User: The target is a secretion system C-terminal sorting domain-containing protein from candidate division Zixibacteria bacterium CG_4_9_14_3_um_filter_46_8.

Target sequence: MKVANTSRPATEVIAERNGIIPSQFGLADAHPNPFNAQTNITFGMPTAGNVNLDIFNLMGQKVATLVNGNMEAGQHTVTWDAANFSSGIYFYKLTAGENTVTKRMALLK

Starting nanobody, numbered sequentially: QVQLVESGGGLVQAGGSLRLSCAASGRTFSIVAMGWFRQAPGKEREFVAAIEWFDGSTYYADSVKGRFTISRDNAKNTVYLQMNSLKPEDTAVYYCAASRTLIDPRDESEYDYWGQGTQVTVSS

Folding the sequences together gives this model.
Amino acid sequence: MKVANTSRPATEVIAERNGIIPSQFGLADAHPNPFNAQTNITFGMPTAGNVNLDIFNLMGQKVATLVNGNMEAGQHTVTWDAANFSSGIYFYKLTAGENTVTKRMALLK
Amino acid sequence: QVQLVESGGGLVQAGGSLRLSCAASGRTFSIVAMGWFRQAPGKEREFVAAIEWFDGSTYYADSVKGRFTISRDNAKNTVYLQMNSLKPEDTAVYYCAASRTLIDPRDESEYDYWGQGTQVTVSS
């Protein structure tokens, strides 16, 4: 799976990478947060590898997958277009190998 | 595995300052957060401060906000705890901890690796 991922037909992911390779795997706070319709999620890959970035609702149900596949080393930013999702608290979870980071964000329409 | 070594503890008078250091070695690329916990005699271990490795976000217990500052040096794989305006109730063994996962940095059960601790004693 390439960087651009499909979670639903209408929620196309725009992945980007810069030239700085982070020393650590990590997941930044989404911003904006709270957000109205769209937010950006940035994560770091110190080495290339398979990664998942999934969105969950408060009931623990996966409602979107923003990234699923092999990603190059670097810093990556993807956008979640949540226009068709209900206001509420969502969790975004980044998983790569033995590392997992989960953070939460608020959609306020 | 990751090994953590604390240093900088000691005896200090109330109102004084100390800086604790925690050097990480081993598989340090797998660490996503590091923190400090402390345990006074006869009490449960409690959260003091934590820092996320990727973006440097910091977290503090209410009892230390404004007095303690956590920071990191990525090149040395080291975190610091600058403790100012120390009080006798800050007397404890301070433990450095590191985790491969992060949901709640205040929750000690999330931390996979622990140092042996360094004693801080604040006299009145």

Reply: Every structure and effect on binding here is a computed prediction, presumably reasonable but not measured.

User: What happens on changing the binder's leucine 102 to proline and isoleucine 103 to threonine?

Reply: Predicted binding is weaker, so the starting design remains the parent. In CDR3, Leu102 forms backbone hydrogen bonds with target Thr100 and Thr102 and rests against Val101, while binder Ile103 only grazes Thr102. The candidate cannot be placed reliably. Proline lacks a backbone NH and may disrupt the pairing with this target strand, though the two substitutions are not separated.

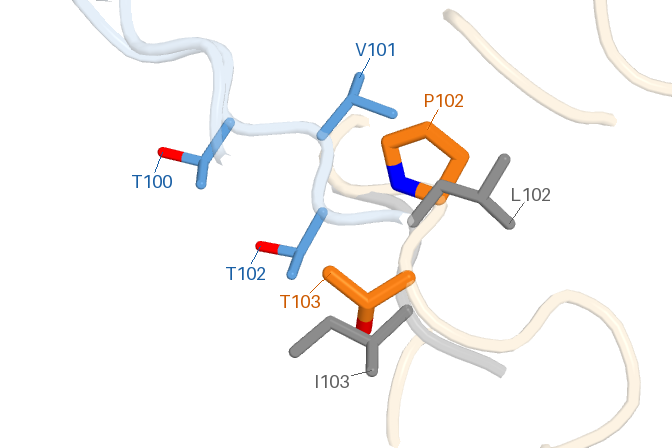
Leucine 102 to proline and isoleucine 103 to threonine on the parent's pose, with old side chains gray, new ones orange, and target Thr100, Val101 and Thr102 blue. Only one of the repeated predictions is pictured each time, with dashes for its possible hydrogen bonds; a bond that most other predictions lack is treated as absent in the text.

User: What about aspartate 55 to arginine?

Reply: This candidate is inferior by the score and is dropped. Asp55 in CDR2 lightly touches target Ala28, Asp29 and Lys103. With arginine, no dependable pose emerges, so crowding or repulsion from Lys103 is only a guess.

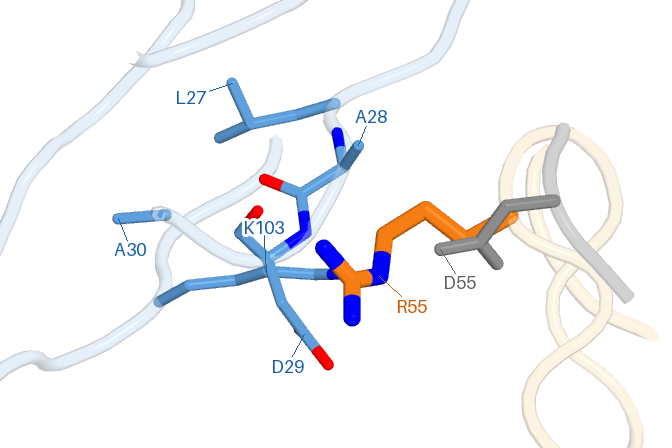
Aspartate 55 to arginine, overlaid on the parent's pose near target Ala28, Asp29 and Lys103.

User: And isoleucine 103 to alanine?

Reply: It is predicted to destabilize the complex, and the parent stays. Isoleucine just reaches target Thr102, and the alanine candidate's placement is uncertain. A methyl group is probably too short to be useful here.

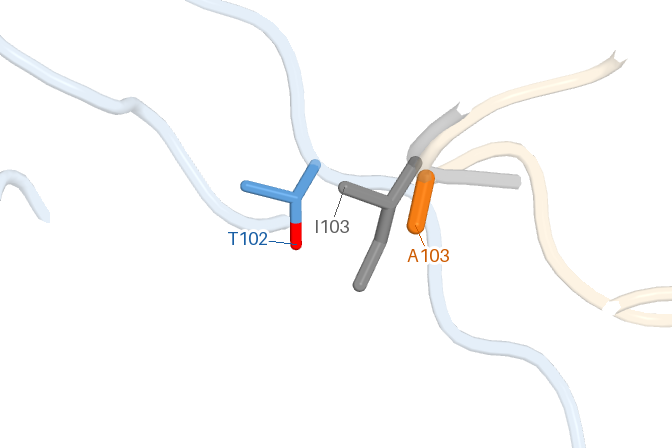
Isoleucine 103 to alanine, overlaid on the parent's pose beside target Thr102.

User: How does isoleucine 103 to phenylalanine fare?

Reply: The modelled interface improves, and this becomes the parent. Where isoleucine merely brushes target Thr102, phenylalanine packs against both Thr102 and Phe91. The larger hydrophobic side chain seems to cover this strand surface better.

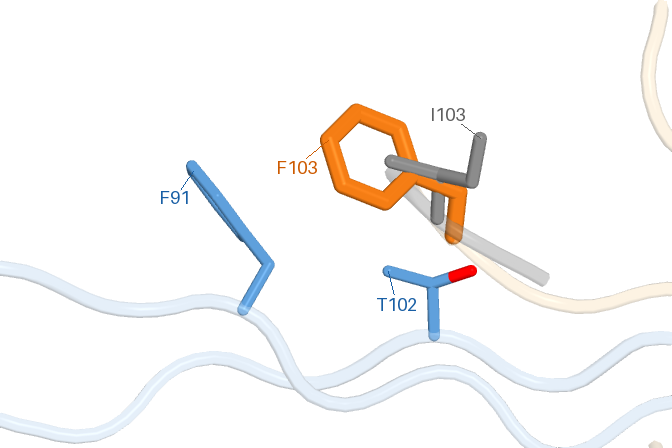
Isoleucine 103 to phenylalanine, with target Phe91 and Thr102.

User: What about phenylalanine 29 to arginine with serine 30 to isoleucine?

Reply: Predicted binding is stronger, and both CDR1 substitutions carry forward. Phe29 skims target Phe25 and Pro46, and arginine extends that light contact to Ser23, Gln24 and Thr47. Position 30 keeps its backbone hydrogen bond to target Asn99. Elsewhere, binder Arg100 gains a hydrogen bond to the backbone of target Glu98. Arginine may suit the partly polar rim around position 29, but neither substitution can be credited alone.

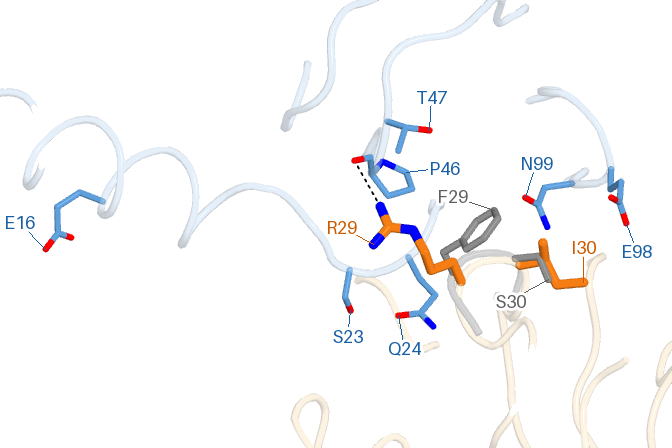
Phenylalanine 29 to arginine and serine 30 to isoleucine, with target Ser23, Gln24, Pro46, Thr47 and Asn99.

User: And glutamate 52 to lysine with arginine 100 to tyrosine?

Reply: The pair is far inferior by the score and is discarded. In the parent, CDR2's Glu52 forms a salt bridge with target Lys103, and CDR3's Arg100 hydrogen-bonds with target Glu98 and Asn99. The candidate has no trustworthy pose. Lysine would face another positive charge, and tyrosine would remove a positive charge beside Glu98, so either could be responsible.

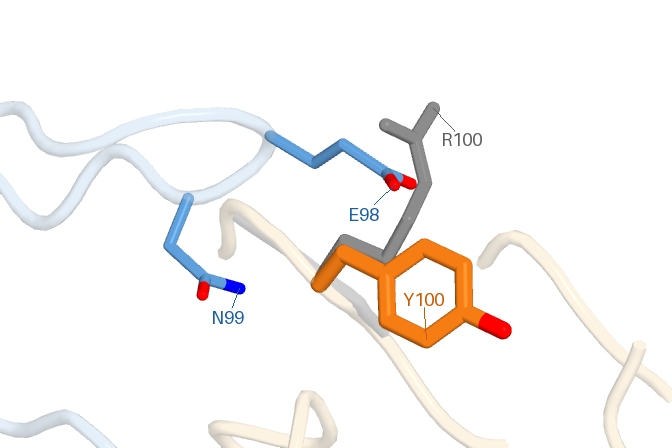
Arginine 100 to tyrosine, superimposed on the parent's pose near target Glu98 and Asn99.

User: What does threonine 101 to glutamine do?

Reply: Predicted binding is essentially unchanged, and the parent keeps threonine. This CDR3 residue grazes target Glu98 and Thr100, whereas glutamine grazes only Thr100. Binder Arg100 also loses its hydrogen bond to the Glu98 backbone, which suggests that this bond matters little.

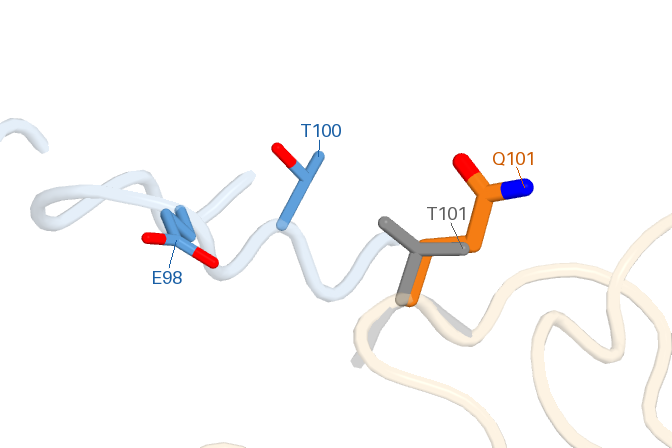
Threonine 101 to glutamine, with target Glu98 and Thr100.

User: How about isoleucine 30 to leucine with phenylalanine 54 to leucine?

Reply: The modelled interface deteriorates sharply, so neither is kept. Phe54 in CDR2 nestles among target Pro22, Gly26, Leu27, Ala28, Phe43, Gly44 and Gln75, and leucine there loses Pro22, Gly44 and Gln75. Binder Leu30 keeps the bond to target Asn99 and adds packing against Glu98, while binder Arg100 loses its bond to the Glu98 backbone. An underfilled pocket at position 54 is a plausible cause, though this candidate does not isolate it.

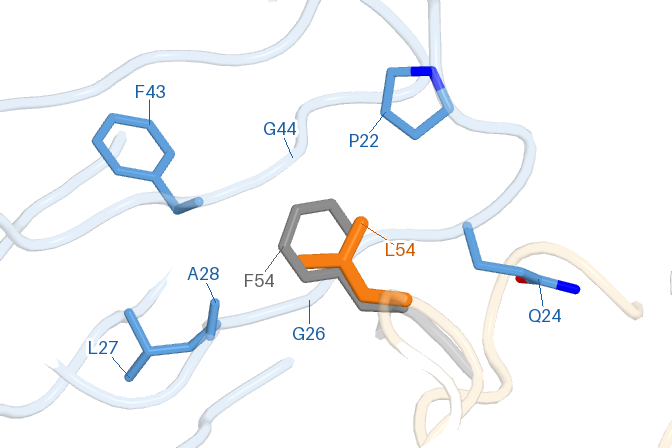
Phenylalanine 54 to leucine, with target Pro22, Gly26, Leu27, Ala28, Phe43 and Gly44.

User: What about leucine 102 to phenylalanine with phenylalanine 103 to leucine?

Reply: The swap is predicted to destabilize the complex, and the parent stands. Phe102 preserves the backbone pairing and the contact with target Val101, and also reaches Lys103. Binder Leu103 still meets target Thr102 but loses Phe91. The ring may fit less well at 102, or leucine may cover too little at 103.

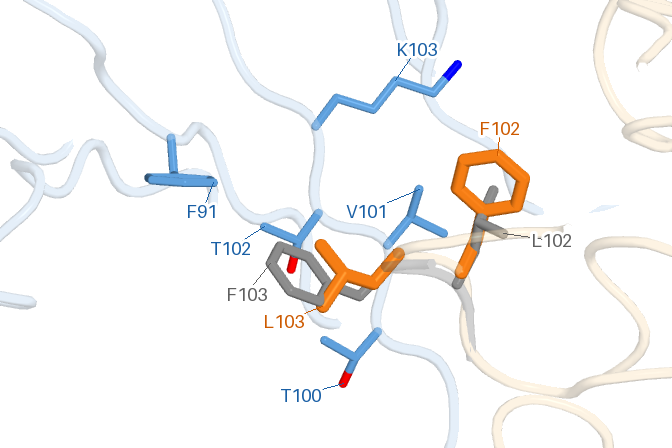
Leucine 102 to phenylalanine and phenylalanine 103 to leucine, with target Phe91 and Thr100 through Lys103.

User: And phenylalanine 54 to aspartate?

Reply: Predicted binding is much weaker, so phenylalanine stays. The candidate finds no convincing position on the target. Replacing the ring with a short carboxylate probably sacrifices packing around target Pro22, Leu27 and Phe43, and burying a charge there would be costly.

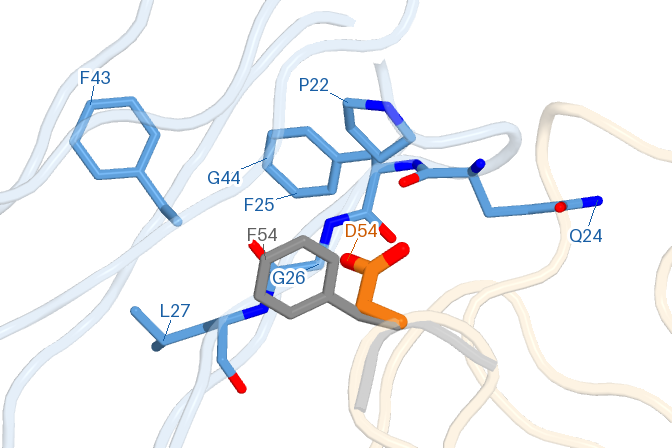
Phenylalanine 54 to aspartate, overlaid on the parent's pose among target Pro22, Gly26, Leu27, Phe43 and Gly44.

User: What comes of isoleucine 31 to phenylalanine with aspartate 55 to serine?

Reply: This candidate is superior by the score and becomes the parent. Position 31 in CDR1 only brushes target Gln24 and Phe25, before and after. Binder Asp55 skims target Leu27, Ala28, Asp29 and Lys103, while serine skims just Ala28. Binder Arg100 loses its bond to the backbone of target Glu98. Removing a negative charge near Asp29 may help, but the contacts show no clear gain and single out neither substitution.

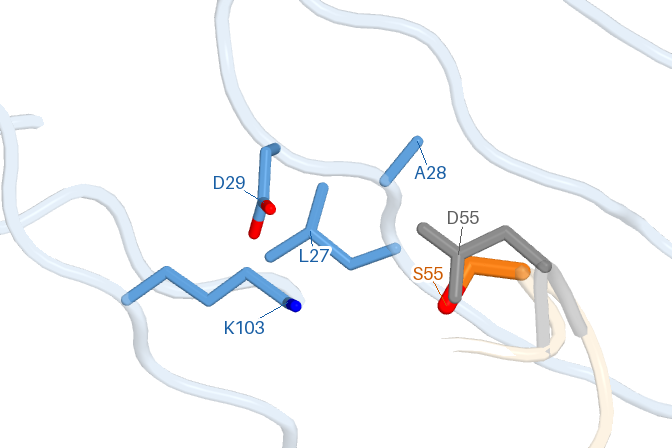
Aspartate 55 to serine, with target Leu27, Ala28, Asp29 and Lys103.

User: How does phenylalanine 54 to tryptophan fare?

Reply: It is predicted to destabilize the complex greatly and is not kept. Tryptophan touches the same target residues as phenylalanine, which in this parent include Thr42, so the contacts do not explain the loss. The larger ring system may fit the pocket only with strain.

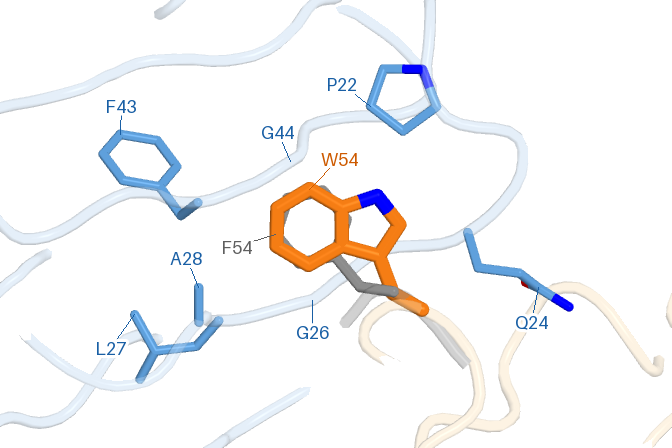
Phenylalanine 54 to tryptophan, with target Pro22, Gly26, Leu27, Ala28, Phe43 and Gly44.

User: What about arginine 29 to alanine with leucine 102 to alanine?

Reply: Predicted binding is far weaker, and both are dropped. Arg29 has only glancing contacts with target Ser23, Gln24, Pro46 and Thr47, whereas binder Leu102 pairs with the target strand and leans on Val101. The candidate has no reliable pose. Alanine can still form backbone bonds, so lost leucine packing is a reasonable suspect, though position 29 may contribute.

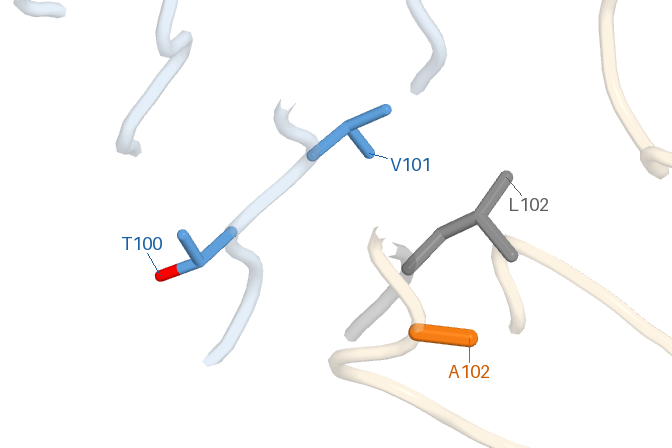
Leucine 102 to alanine, superimposed on the parent's pose beside target Thr100 and Val101.

User: And tryptophan 53 to methionine?

Reply: The modelled interface improves, making this the new parent. Either side chain at this CDR2 position lies against target Gln24. The differences arise elsewhere: binder Ser55 now packs against target Ala28, and framework Asn74 hydrogen-bonds to target Ser23, while binder Thr101 loses its packing against target Thr100. The slimmer, flexible methionine may let neighbouring loops settle closer.

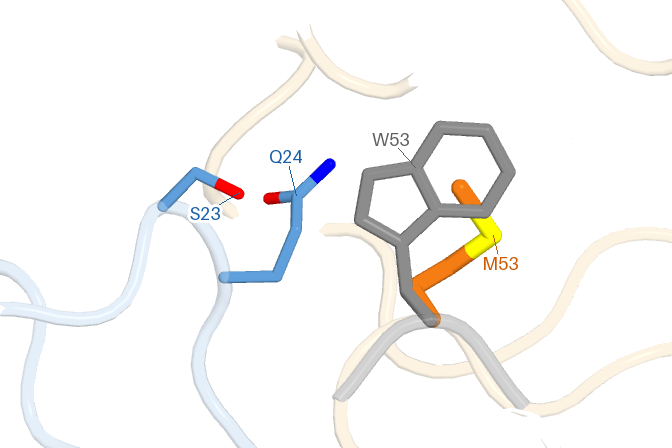
Tryptophan 53 to methionine, with target Ser23 and Gln24.

User: What about phenylalanine 54 to tyrosine with serine 55 to phenylalanine?

Reply: By the score this candidate is inferior, so the parent is retained. Tyr54 gains a hydrogen bond to target Gln75 and contact with Gln24, but loses Leu27, Thr42 and Phe43. Binder Phe55 takes over those lost contacts and also meets target Gly26 and Ala28, while binder Thr101 regains its packing against target Thr100. The two rings may compete for one pocket, though their effects cannot be separated.

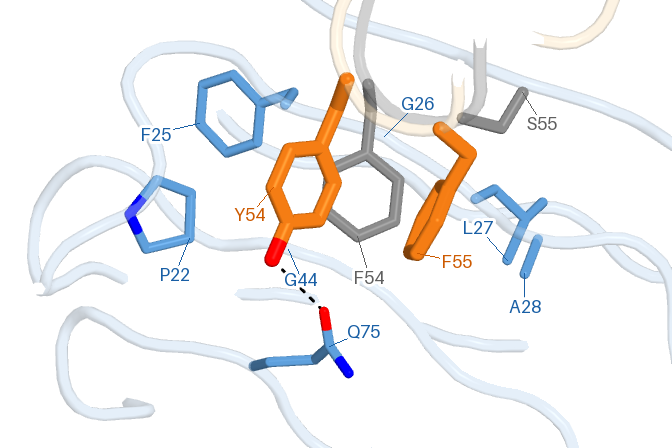
Phenylalanine 54 to tyrosine and serine 55 to phenylalanine, with target Pro22, Gly26, Leu27, Ala28, Gly44 and Gln75.

User: What does arginine 100 to serine do?

Reply: Predicted binding becomes much weaker, and arginine stays. In this parent, Arg100 makes a salt bridge with target Glu98 and a backbone hydrogen bond to Asn99. The serine candidate cannot be positioned with confidence. Serine could in principle keep the backbone bond, so arginine's charge and reach are probably what matter.

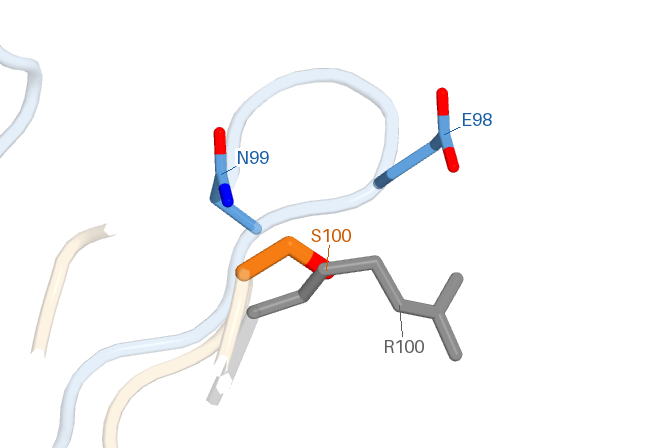
Arginine 100 to serine, overlaid on the parent's pose near target Glu98 and Asn99.

User: How about phenylalanine 103 to methionine?

Reply: The two are about level by the score, and the parent keeps phenylalanine. Methionine holds the packing against target Thr102 but loses Phe91, and binder Ser55 loses its packing against target Ala28. A long hydrophobic side chain apparently suffices, even without an aromatic ring or the Phe91 contact.

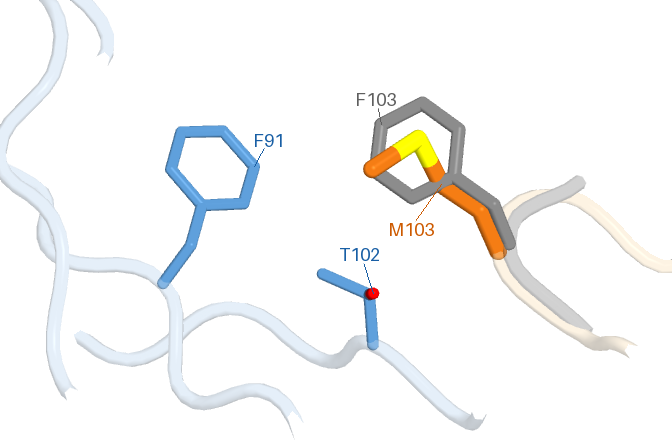
Phenylalanine 103 to methionine, with target Phe91 and Thr102.

User: And valine 32 to threonine?

Reply: The modelled interface deteriorates severely, so valine remains. Val32 in CDR1 sits against target Phe25, Asn99 and Val101, and threonine loses Phe25. The two side chains have nearly the same shape, which suggests that a hydroxyl in place of a methyl is poorly tolerated on this largely hydrophobic patch.

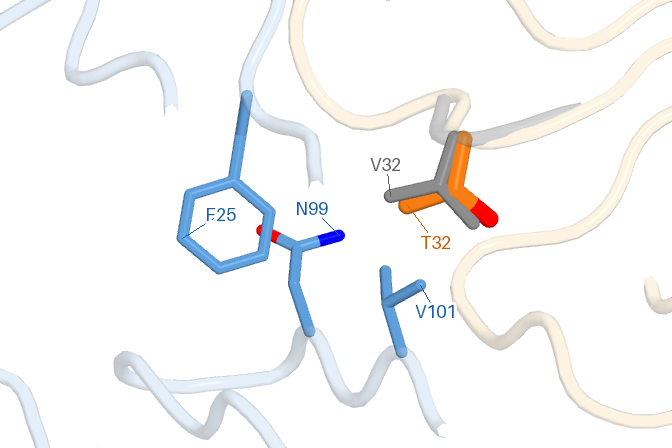
Valine 32 to threonine, with target Phe25, Asn99 and Val101.

User: Which design is best overall?

Reply: It is the parent that carries Arg29, Ile30, Phe31, Met53, Ser55 and Phe103. Its predicted binding is much stronger than the starting design's, and its interface is modelled with confidence.

Its sequence is: QVQLVESGGGLVQAGGSLRLSCAASGRTRIFVAMGWFRQAPGKEREFVAAIEMFSGSTYYADSVKGRFTISRDNAKNTVYLQMNSLKPEDTAVYYCAASRTLFDPRDESEYDYWGQGTQVTVSS

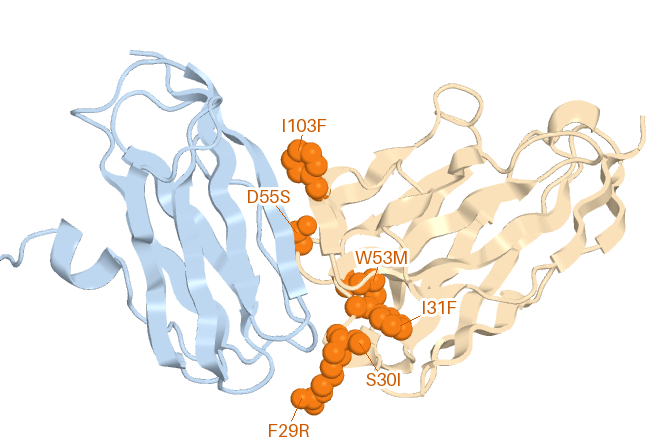
The whole final complex, with the target pale blue, the binder pale orange and the side chains that differ from the start as orange spheres.

User: What does this target want from a binder?

Reply: The predictions most clearly favor three binder residues: Phe54 in the pocket around target Pro22, Leu27 and Phe43, nonpolar Val32 against target Phe25 and Val101, and positively charged Arg100 beside target Glu98. In CDR3 they also favor a large hydrophobic residue at 103, phenylalanine or methionine, over target Thr102. In CDR2, methionine is preferred to tryptophan at 53.

The evidence is less direct for residues whose support comes from paired substitutions. It points toward Leu102 for pairing and packing along the target strand, Glu52 opposite target Lys103, and a small neutral residue at 55.

The predictions argue against shrinking, enlarging or charging the side chain at 54, adding polarity at 32, removing the arginine at 100, placing arginine at 55, or trimming 103 to alanine. Proline or alanine at 102 and a positive charge at 52 are probably best avoided too.